The target is an HTH cro/C1-type domain-containing protein.

Target sequence: MEMYNPPHPGEVIKGLWLKPANISITEAAKALAVSRKTLSKIINGNGSVTPEMAVRLSIALGGSAESWIGHQVTYDLWQIKQYKHELGVNVLKVA

Starting nanobody, numbered sequentially along its chain: QVQLQESGGGLVQAGGSLRLSCAASGNTSGLDLMGWYRQAPGKEREFVAAIFSSGRAAYADSVKGRFTISRDNAKNTVYLQMNSLKPEDTAVYYCASLNSGYWGQGTQVTVSS

This is the structural model for those sequences.
Amino acid sequence: MEMYNPPHPGEVIKGLWLKPANISITEAAKALAVSRKTLSKIINGNGSVTPEMAVRLSIALGGSAESWIGHQVTYDLWQIKQYKHELGVNVLKVA
Amino acid sequence: QVQLQESGGGLVQAGGSLRLSCAASGNTSGLDLMGWYRQAPGKEREFVAAIFSSGRAAYADSVKGRFTISRDNAKNTVYLQMNSLKPEDTAVYYCASLNSGYWGQGTQVTVSS
């Protein structure tokens, strides 16, 4: 069934820290070439996996950039749909 | 549309093992990032494990070393091998397509002490 209340990608990203190496968020941020603050926001569900971040993740941690983007879009669309009636958008009537 | 169907849940004693399966059907060509989530009564849904079609896997800290996610891409099936089960693992386990946005119906796992 279509996914209700999709999880944020941050949990999967955190779960990719290498099991044998127990990599810290500081070390992961260095590998991604982003600030620790930027990565922490994403991990905690307060930041987004942008297309650039999706490429960084695919290089450093694995997965495809497309799958990371898909995961983020699934989350974002559901969040917005919870208040879609408040967006003030009307059907544009065309023939 | 994609249908995800879990199987393999049941009642098991602590220390035991179970293997969950998730079969995908329908338009499966876009499925890549697949995973398992669980929800116990009165608790929030919790990440368990995820796997890319490449085989690269991610795990929650609470299950590392005990659970193994795997997949057979030819069968469009994802597996969760659960070893050394604890009462805290008792939950409904949901299969997910994270990149395409689908849940399965869920399968109950009950671990008795």

Every structure and binding verdict here comes from prediction, not measurement.

## Trial 1: G101N

The binder's Gly101, in CDR3, shares a backbone hydrogen bond with target Met3. Does G101N tend to improve or spoil predicted binding? It tends to spoil it badly.

Asn101 keeps that bond, adds others to target Glu2 and Met3, and touches Thr74. However, binder Tyr59 and Tyr102 lose contacts, so accommodating the side chain may unsettle the wider interface.

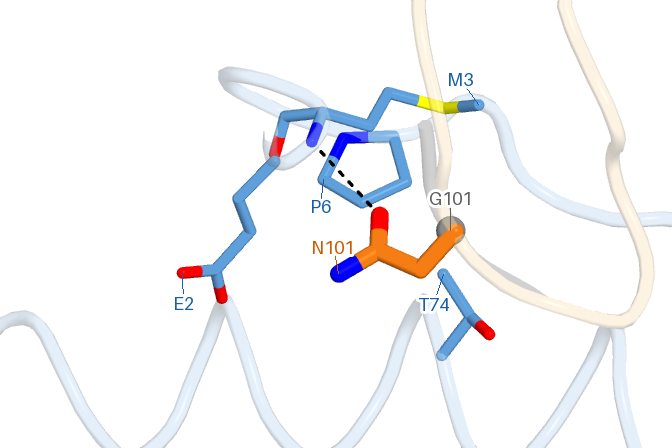
G101N near target Glu2, Met3 and Thr74, with the old residue gray, the new orange and the target blue. Here and below, any dashes link polar atoms that lie close in one sampled model; a bond that most other predictions lack is treated as absent in the text.

## Trial 2: D32L and L33A

In the binder's CDR1, Asp32 hydrogen-bonds to target Ser64 and Ser67, while Leu33 rests against target His71. Do D32L and L33A improve predicted binding? No, they make it far worse.

No reliable pose emerges, and neither edit can be blamed alone.

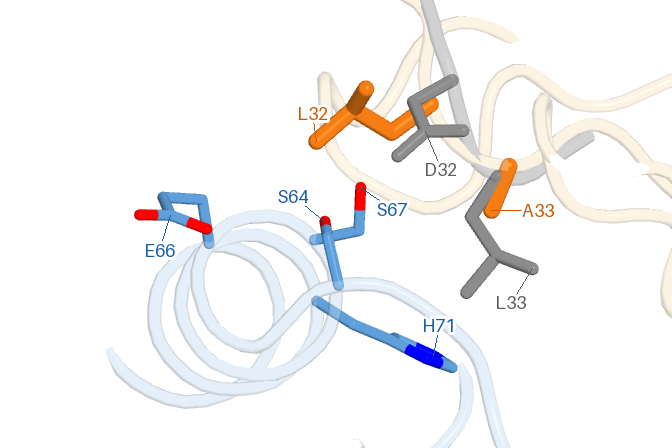
D32L and L33A overlaid on the incumbent's pose, near target Ser64, Ser67 and His71.

## Trial 3: L98F

Binder Leu98, in CDR3, lies against target Pro7 and His71. Would L98F likely compromise the binder's hold? Yes, the predicted loss is large.

Phe98 retains only His71, and binder Ala50, Tyr59 and Tyr102 lose contacts, despite gains elsewhere. The ring is probably too bulky here.

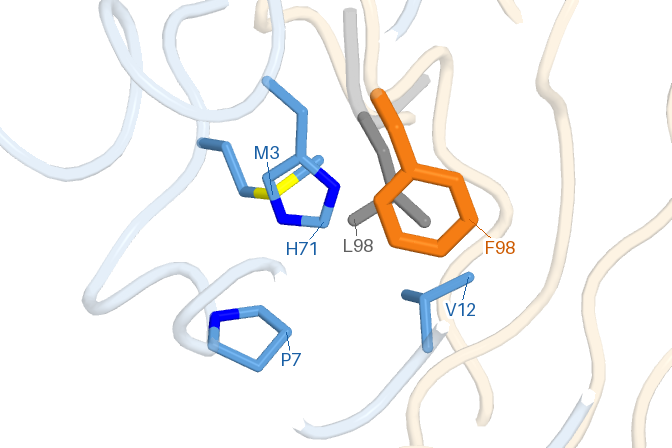
L98F among target Met3, Pro7, Val12 and His71.

## Trial 4: L98D and N99D

Binder Leu98 touches target Pro7 and His71, and its neighbor Asn99 meets target Ser67 and Gly70. Do L98D and N99D tend to help or harm predicted binding? They harm it greatly.

The binder cannot be placed with confidence. Burying a charge beside nonpolar Pro7 may be costly, though this pair cannot establish that.

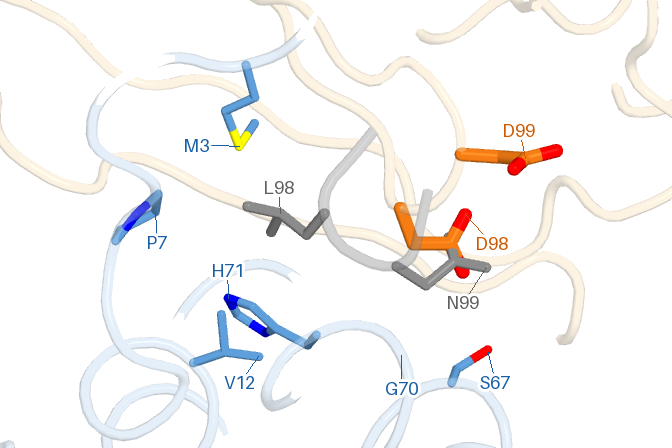
L98D and N99D overlaid on the incumbent's pose, near target Pro7, Ser67, Gly70 and His71.

## Trial 5: D32G

Binder Asp32 hydrogen-bonds to target Ser64 and Ser67. Does D32G improve predicted binding? Yes, and this design becomes the incumbent.

Gly32 bonds to Ser67 through its backbone, while binder Ala58 gains target Val12 and binder Tyr102 gains target Met1. Removing the side chain may let the binder settle more comfortably.

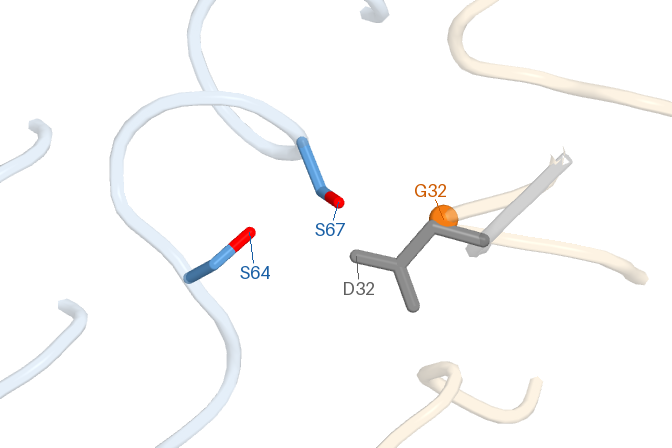
D32G beside target Ser64 and Ser67.

## Trial 6: R56Y

Binder Arg56, in CDR2, leans on target Leu16 and hydrogen-bonds to the backbone of Leu61. Would R56Y likely loosen the hold? Yes, the modelled hold weakens.

Tyr56 touches target Leu16, Leu61 and Gly62 without the hydrogen bond. A rigid ring may suit this spot poorly, but the contacts leave the cause open.

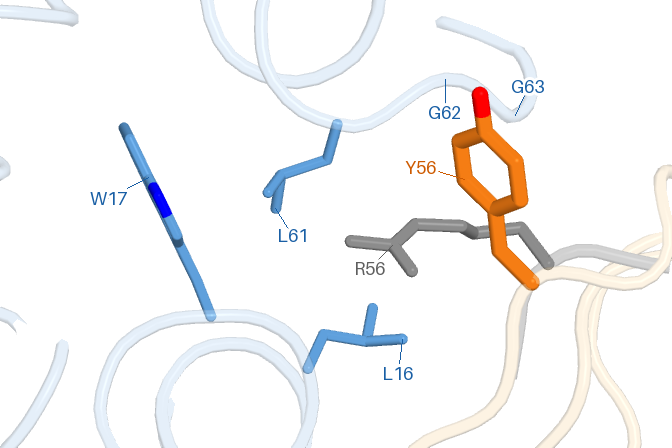
R56Y near target Leu16, Leu61 and Gly62.

## Trial 7: S97D and G101I

In the binder's CDR3, Ser97 grazes target Met3, and Gly101 pairs with that residue's backbone. Do S97D and G101I tend to improve or spoil predicted binding? They spoil it severely.

No dependable pose results. Either added charge or branched bulk could disturb the backbone pairing.

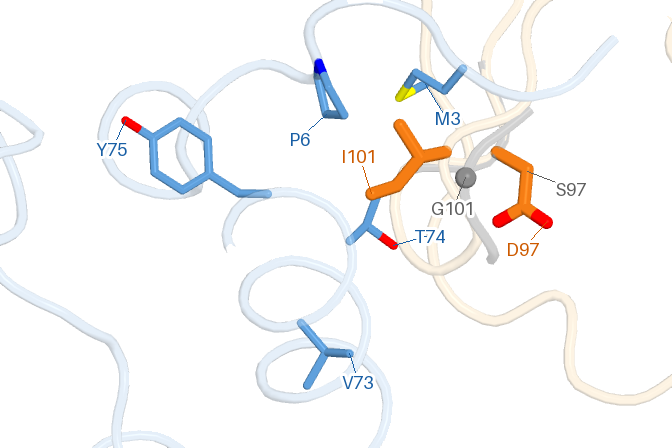
S97D and G101I overlaid on the incumbent's pose, near target Met3, Pro6 and Thr74.

## Trial 8: L33I and F52D

Binder Leu33 touches target His71, while Phe52, in CDR2, covers target Gly63, Ser67 and Trp68. Do L33I and F52D improve computed binding? No, it falls sharply.

Ile33 now meets target Val12 and Leu16, Asp52 meets target Trp17, and binder Phe47 loses its contacts. This suggests a shifted binder, perhaps for want of the aromatic ring, though the edits are not separated.

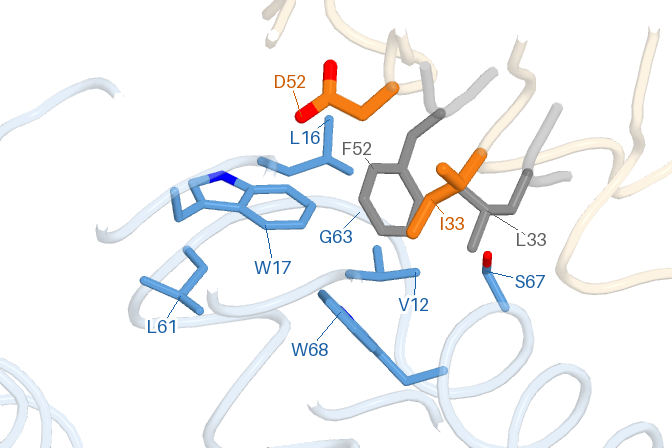
L33I and F52D with target Val12, Leu16, Trp17 and Trp68.

## Trial 9: R56G and Y102N

Binder Arg56 engages target Leu16 and Leu61, and Tyr102, in CDR3, lies on target Met1 and Glu2. Would R56G with Y102N likely compromise the hold? Yes, it is predicted to suffer greatly.

The pose becomes uncertain, possibly because two separate patches lose packing at once.

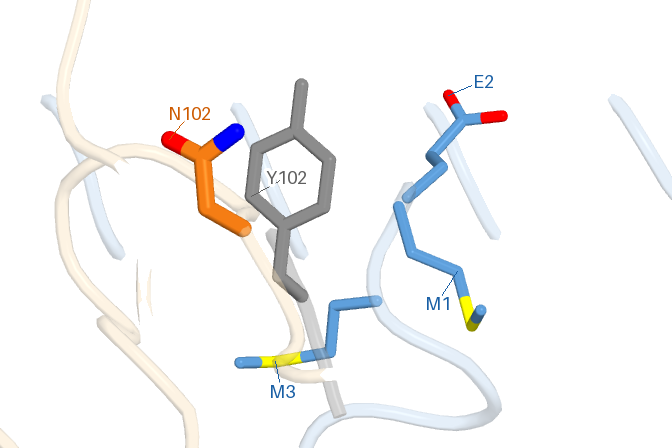
Y102N beside target Met1, Glu2 and Met3.

## Trial 10: G32Y and S97V

Binder Gly32 bonds through its backbone to target Ser67, and binder Ser97 skims target Met3. Do G32Y and S97V tend to strengthen or weaken predicted binding? They weaken it substantially.

Tyr32 touches target Gly63 instead, Val97 finds no steady partner, and binder Asn99 and Tyr102 each lose a contact. Bulk at position 32 may contribute.

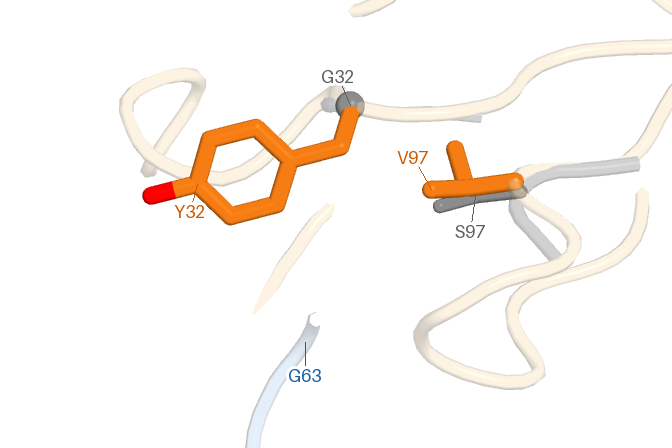
G32Y and S97V with target Gly63, the incumbent overlaid on the new pose.

## Trial 11: L98I and Y102A

Binder Leu98 contacts target Pro7, His71 and, through its backbone, Thr74; binder Tyr102 covers target Met1 and Glu2. Do L98I and Y102A improve predicted binding? No, they make it much worse.

There is no trustworthy pose to show whether altered branching or the missing ring matters more.

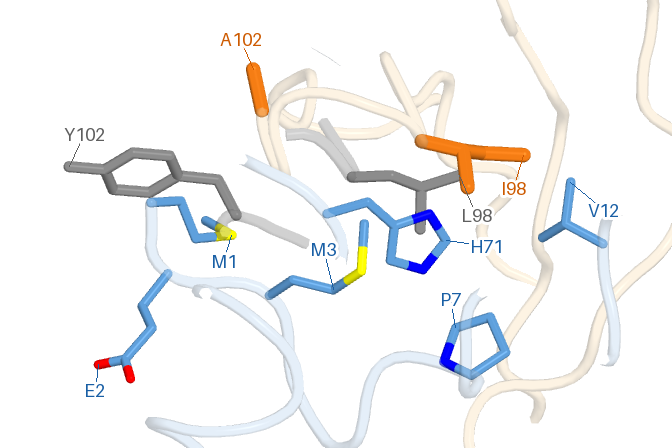
L98I and Y102A near target Met1, Glu2, Pro7 and His71.

## Trial 12: G32H

Binder Gly32 makes a backbone hydrogen bond to target Ser67. Would G32H likely compromise the hold? Yes, a weaker hold is expected.

His32 only brushes Ser67, and the bond is gone. This single edit supports the idea that the position favors glycine's small size or flexibility.

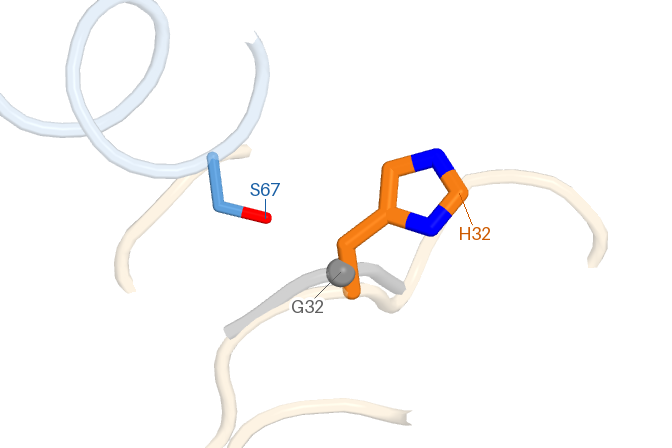
G32H beside target Ser67.

## Trial 13: R56I

Binder Arg56 touches target Leu16 and bonds to Leu61's backbone. Does R56I tend to improve or spoil predicted binding? It seems to do neither, so the incumbent stays.

Ile56 trades both contacts for one with target Gly62. The hydrogen bond thus looks dispensable, and its loss alone probably does not explain R56Y.

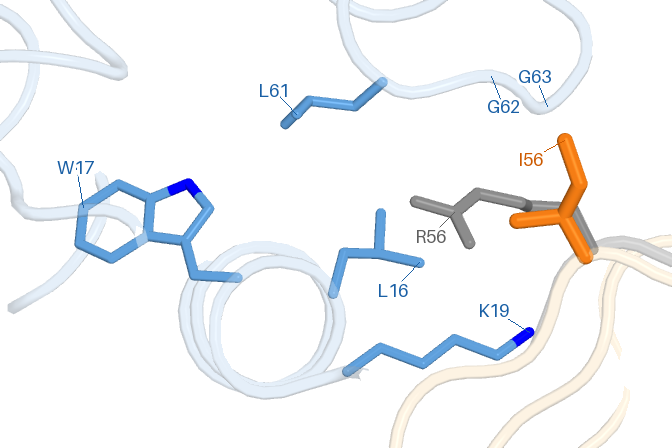
R56I near target Leu16, Leu61 and Gly62.

## Trial 14: Y102L

Binder Tyr102 rests on target Met1 and Glu2. Does Y102L improve modelled binding? No, it makes it far worse.

This edit alone leaves the pose unreliable. Hydrophobicity appears insufficient here, and tyrosine's flat ring or hydroxyl may be needed.

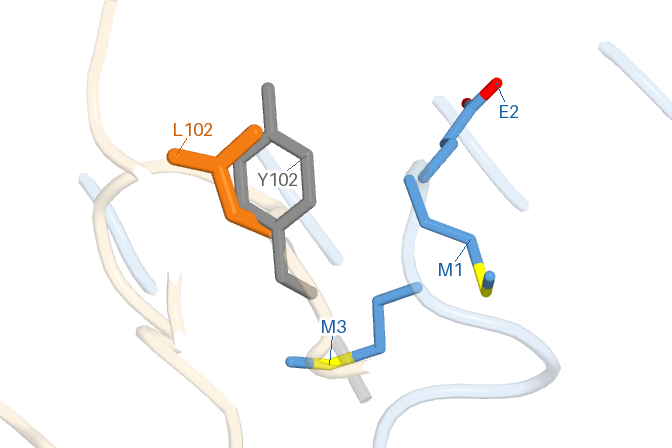
Y102L beside target Met1, Glu2 and Met3.

## Trial 15: A57S

Binder Ala57, in CDR2, scarcely reaches target Leu16. Would A57S likely compromise the hold? Probably not; the predicted hold stays about the same, and the edit is not kept.

Ser57 is equally peripheral, so its hydroxyl presumably has little to act on.

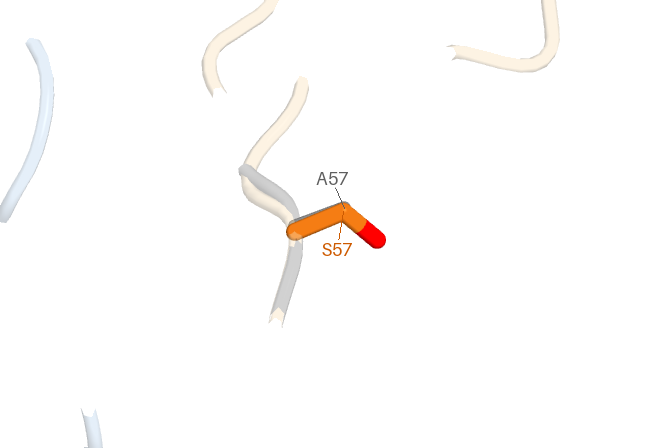
A57S, with no target residue close enough to draw.

## Trial 16: F52Y and Y59R

In the binder's CDR2, Phe52 meets target Gly63, Ser67 and Trp68, and Tyr59 shares a backbone bond with target Gly15. Do F52Y and Y59R tend to help or harm predicted binding? They harm it badly.

Tyr52 touches target Leu16 and Trp68, Arg59 has no steady contact, and binder Leu33 and Phe47 lose theirs. Either edit could have displaced the binder.

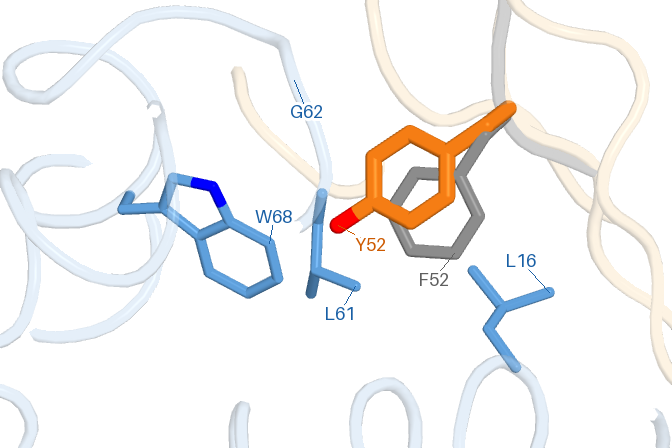
F52Y near target Leu16 and Trp68, the incumbent overlaid on the new pose.

## Trial 17: L98T and N99D

Binder Leu98 touches target Pro7 and His71, binder Asn99 touches target Ser67 and Gly70, and both backbones bond to target Thr74. Do L98T and N99D improve predicted binding? Yes, and both join D32G in the incumbent.

Thr98 keeps leucine's contacts, reaches target Met3 and hydrogen-bonds to His71. Asp99 keeps its packing and bonds to Ser67 instead of Thr74, while binder Tyr102 loses target Met1. The new side-chain bonds may explain the gain, though neither edit is isolated. Since trial 4 also carries N99D, Asp98 looks like the liability there, although that design also lacks D32G.

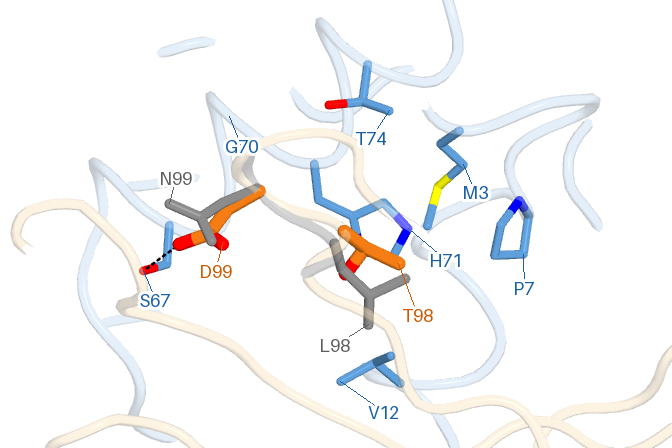
L98T and N99D among target Met3, Pro7, Ser67, Gly70, His71 and Thr74.

## Trial 18: Y102D

Binder Tyr102 now rests on target Glu2 alone. Would Y102D likely compromise the hold? Yes, the computed loss is large.

No convincing pose remains. Repulsion from Glu2 is plausible, but uncharged leucine also fares badly, which points to the loss of tyrosine itself.

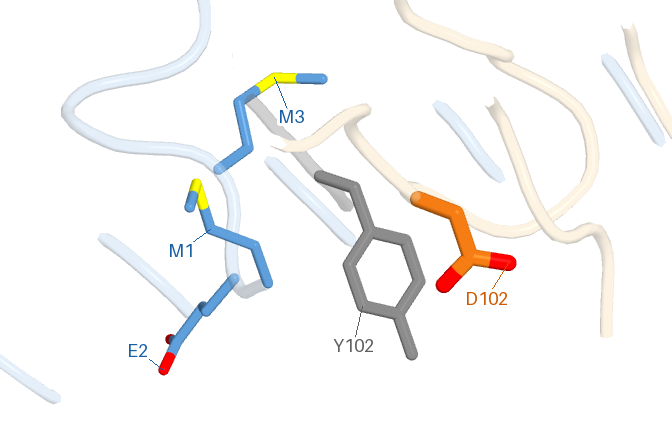
Y102D beside target Met1, Glu2 and Met3.

## What the predictions favor

The best design carries D32G, L98T and N99D, and is predicted to bind far better than the start, with a confidently modelled interface.

Final sequence: QVQLQESGGGLVQAGGSLRLSCAASGNTSGLGLMGWYRQAPGKEREFVAAIFSSGRAAYADSVKGRFTISRDNAKNTVYLQMNSLKPEDTAVYYCASTDSGYWGQGTQVTVSS

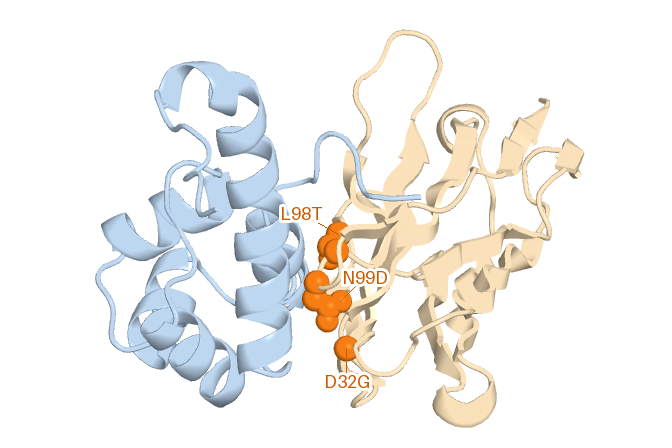
The final complex, with the target pale blue, the binder pale orange and the changed side chains as orange spheres.

Against the target helix from Ser67 to Thr74, the predictions favor glycine at binder position 32 and compact hydrogen-bonding side chains at 98 and 99, with threonine and aspartate as a pair. Along the target's N-terminus, they favor binder Gly101 for backbone pairing and Tyr102 for packing.

The favored design also keeps binder Leu33 on target His71, Phe52 on target Trp68 and Tyr59's backbone on target Gly15, though these are edited only in pairs. Binder framework residues Tyr37, Phe47 and Trp103 supply aromatic packing and go untested. Binder position 56 tolerates isoleucine, and 57 tolerates serine.

The predictions argue against rings at binder positions 32, 56 and 98, enlarging Gly101, replacing Tyr102 and, less certainly, placing a negative charge at 52 or 98.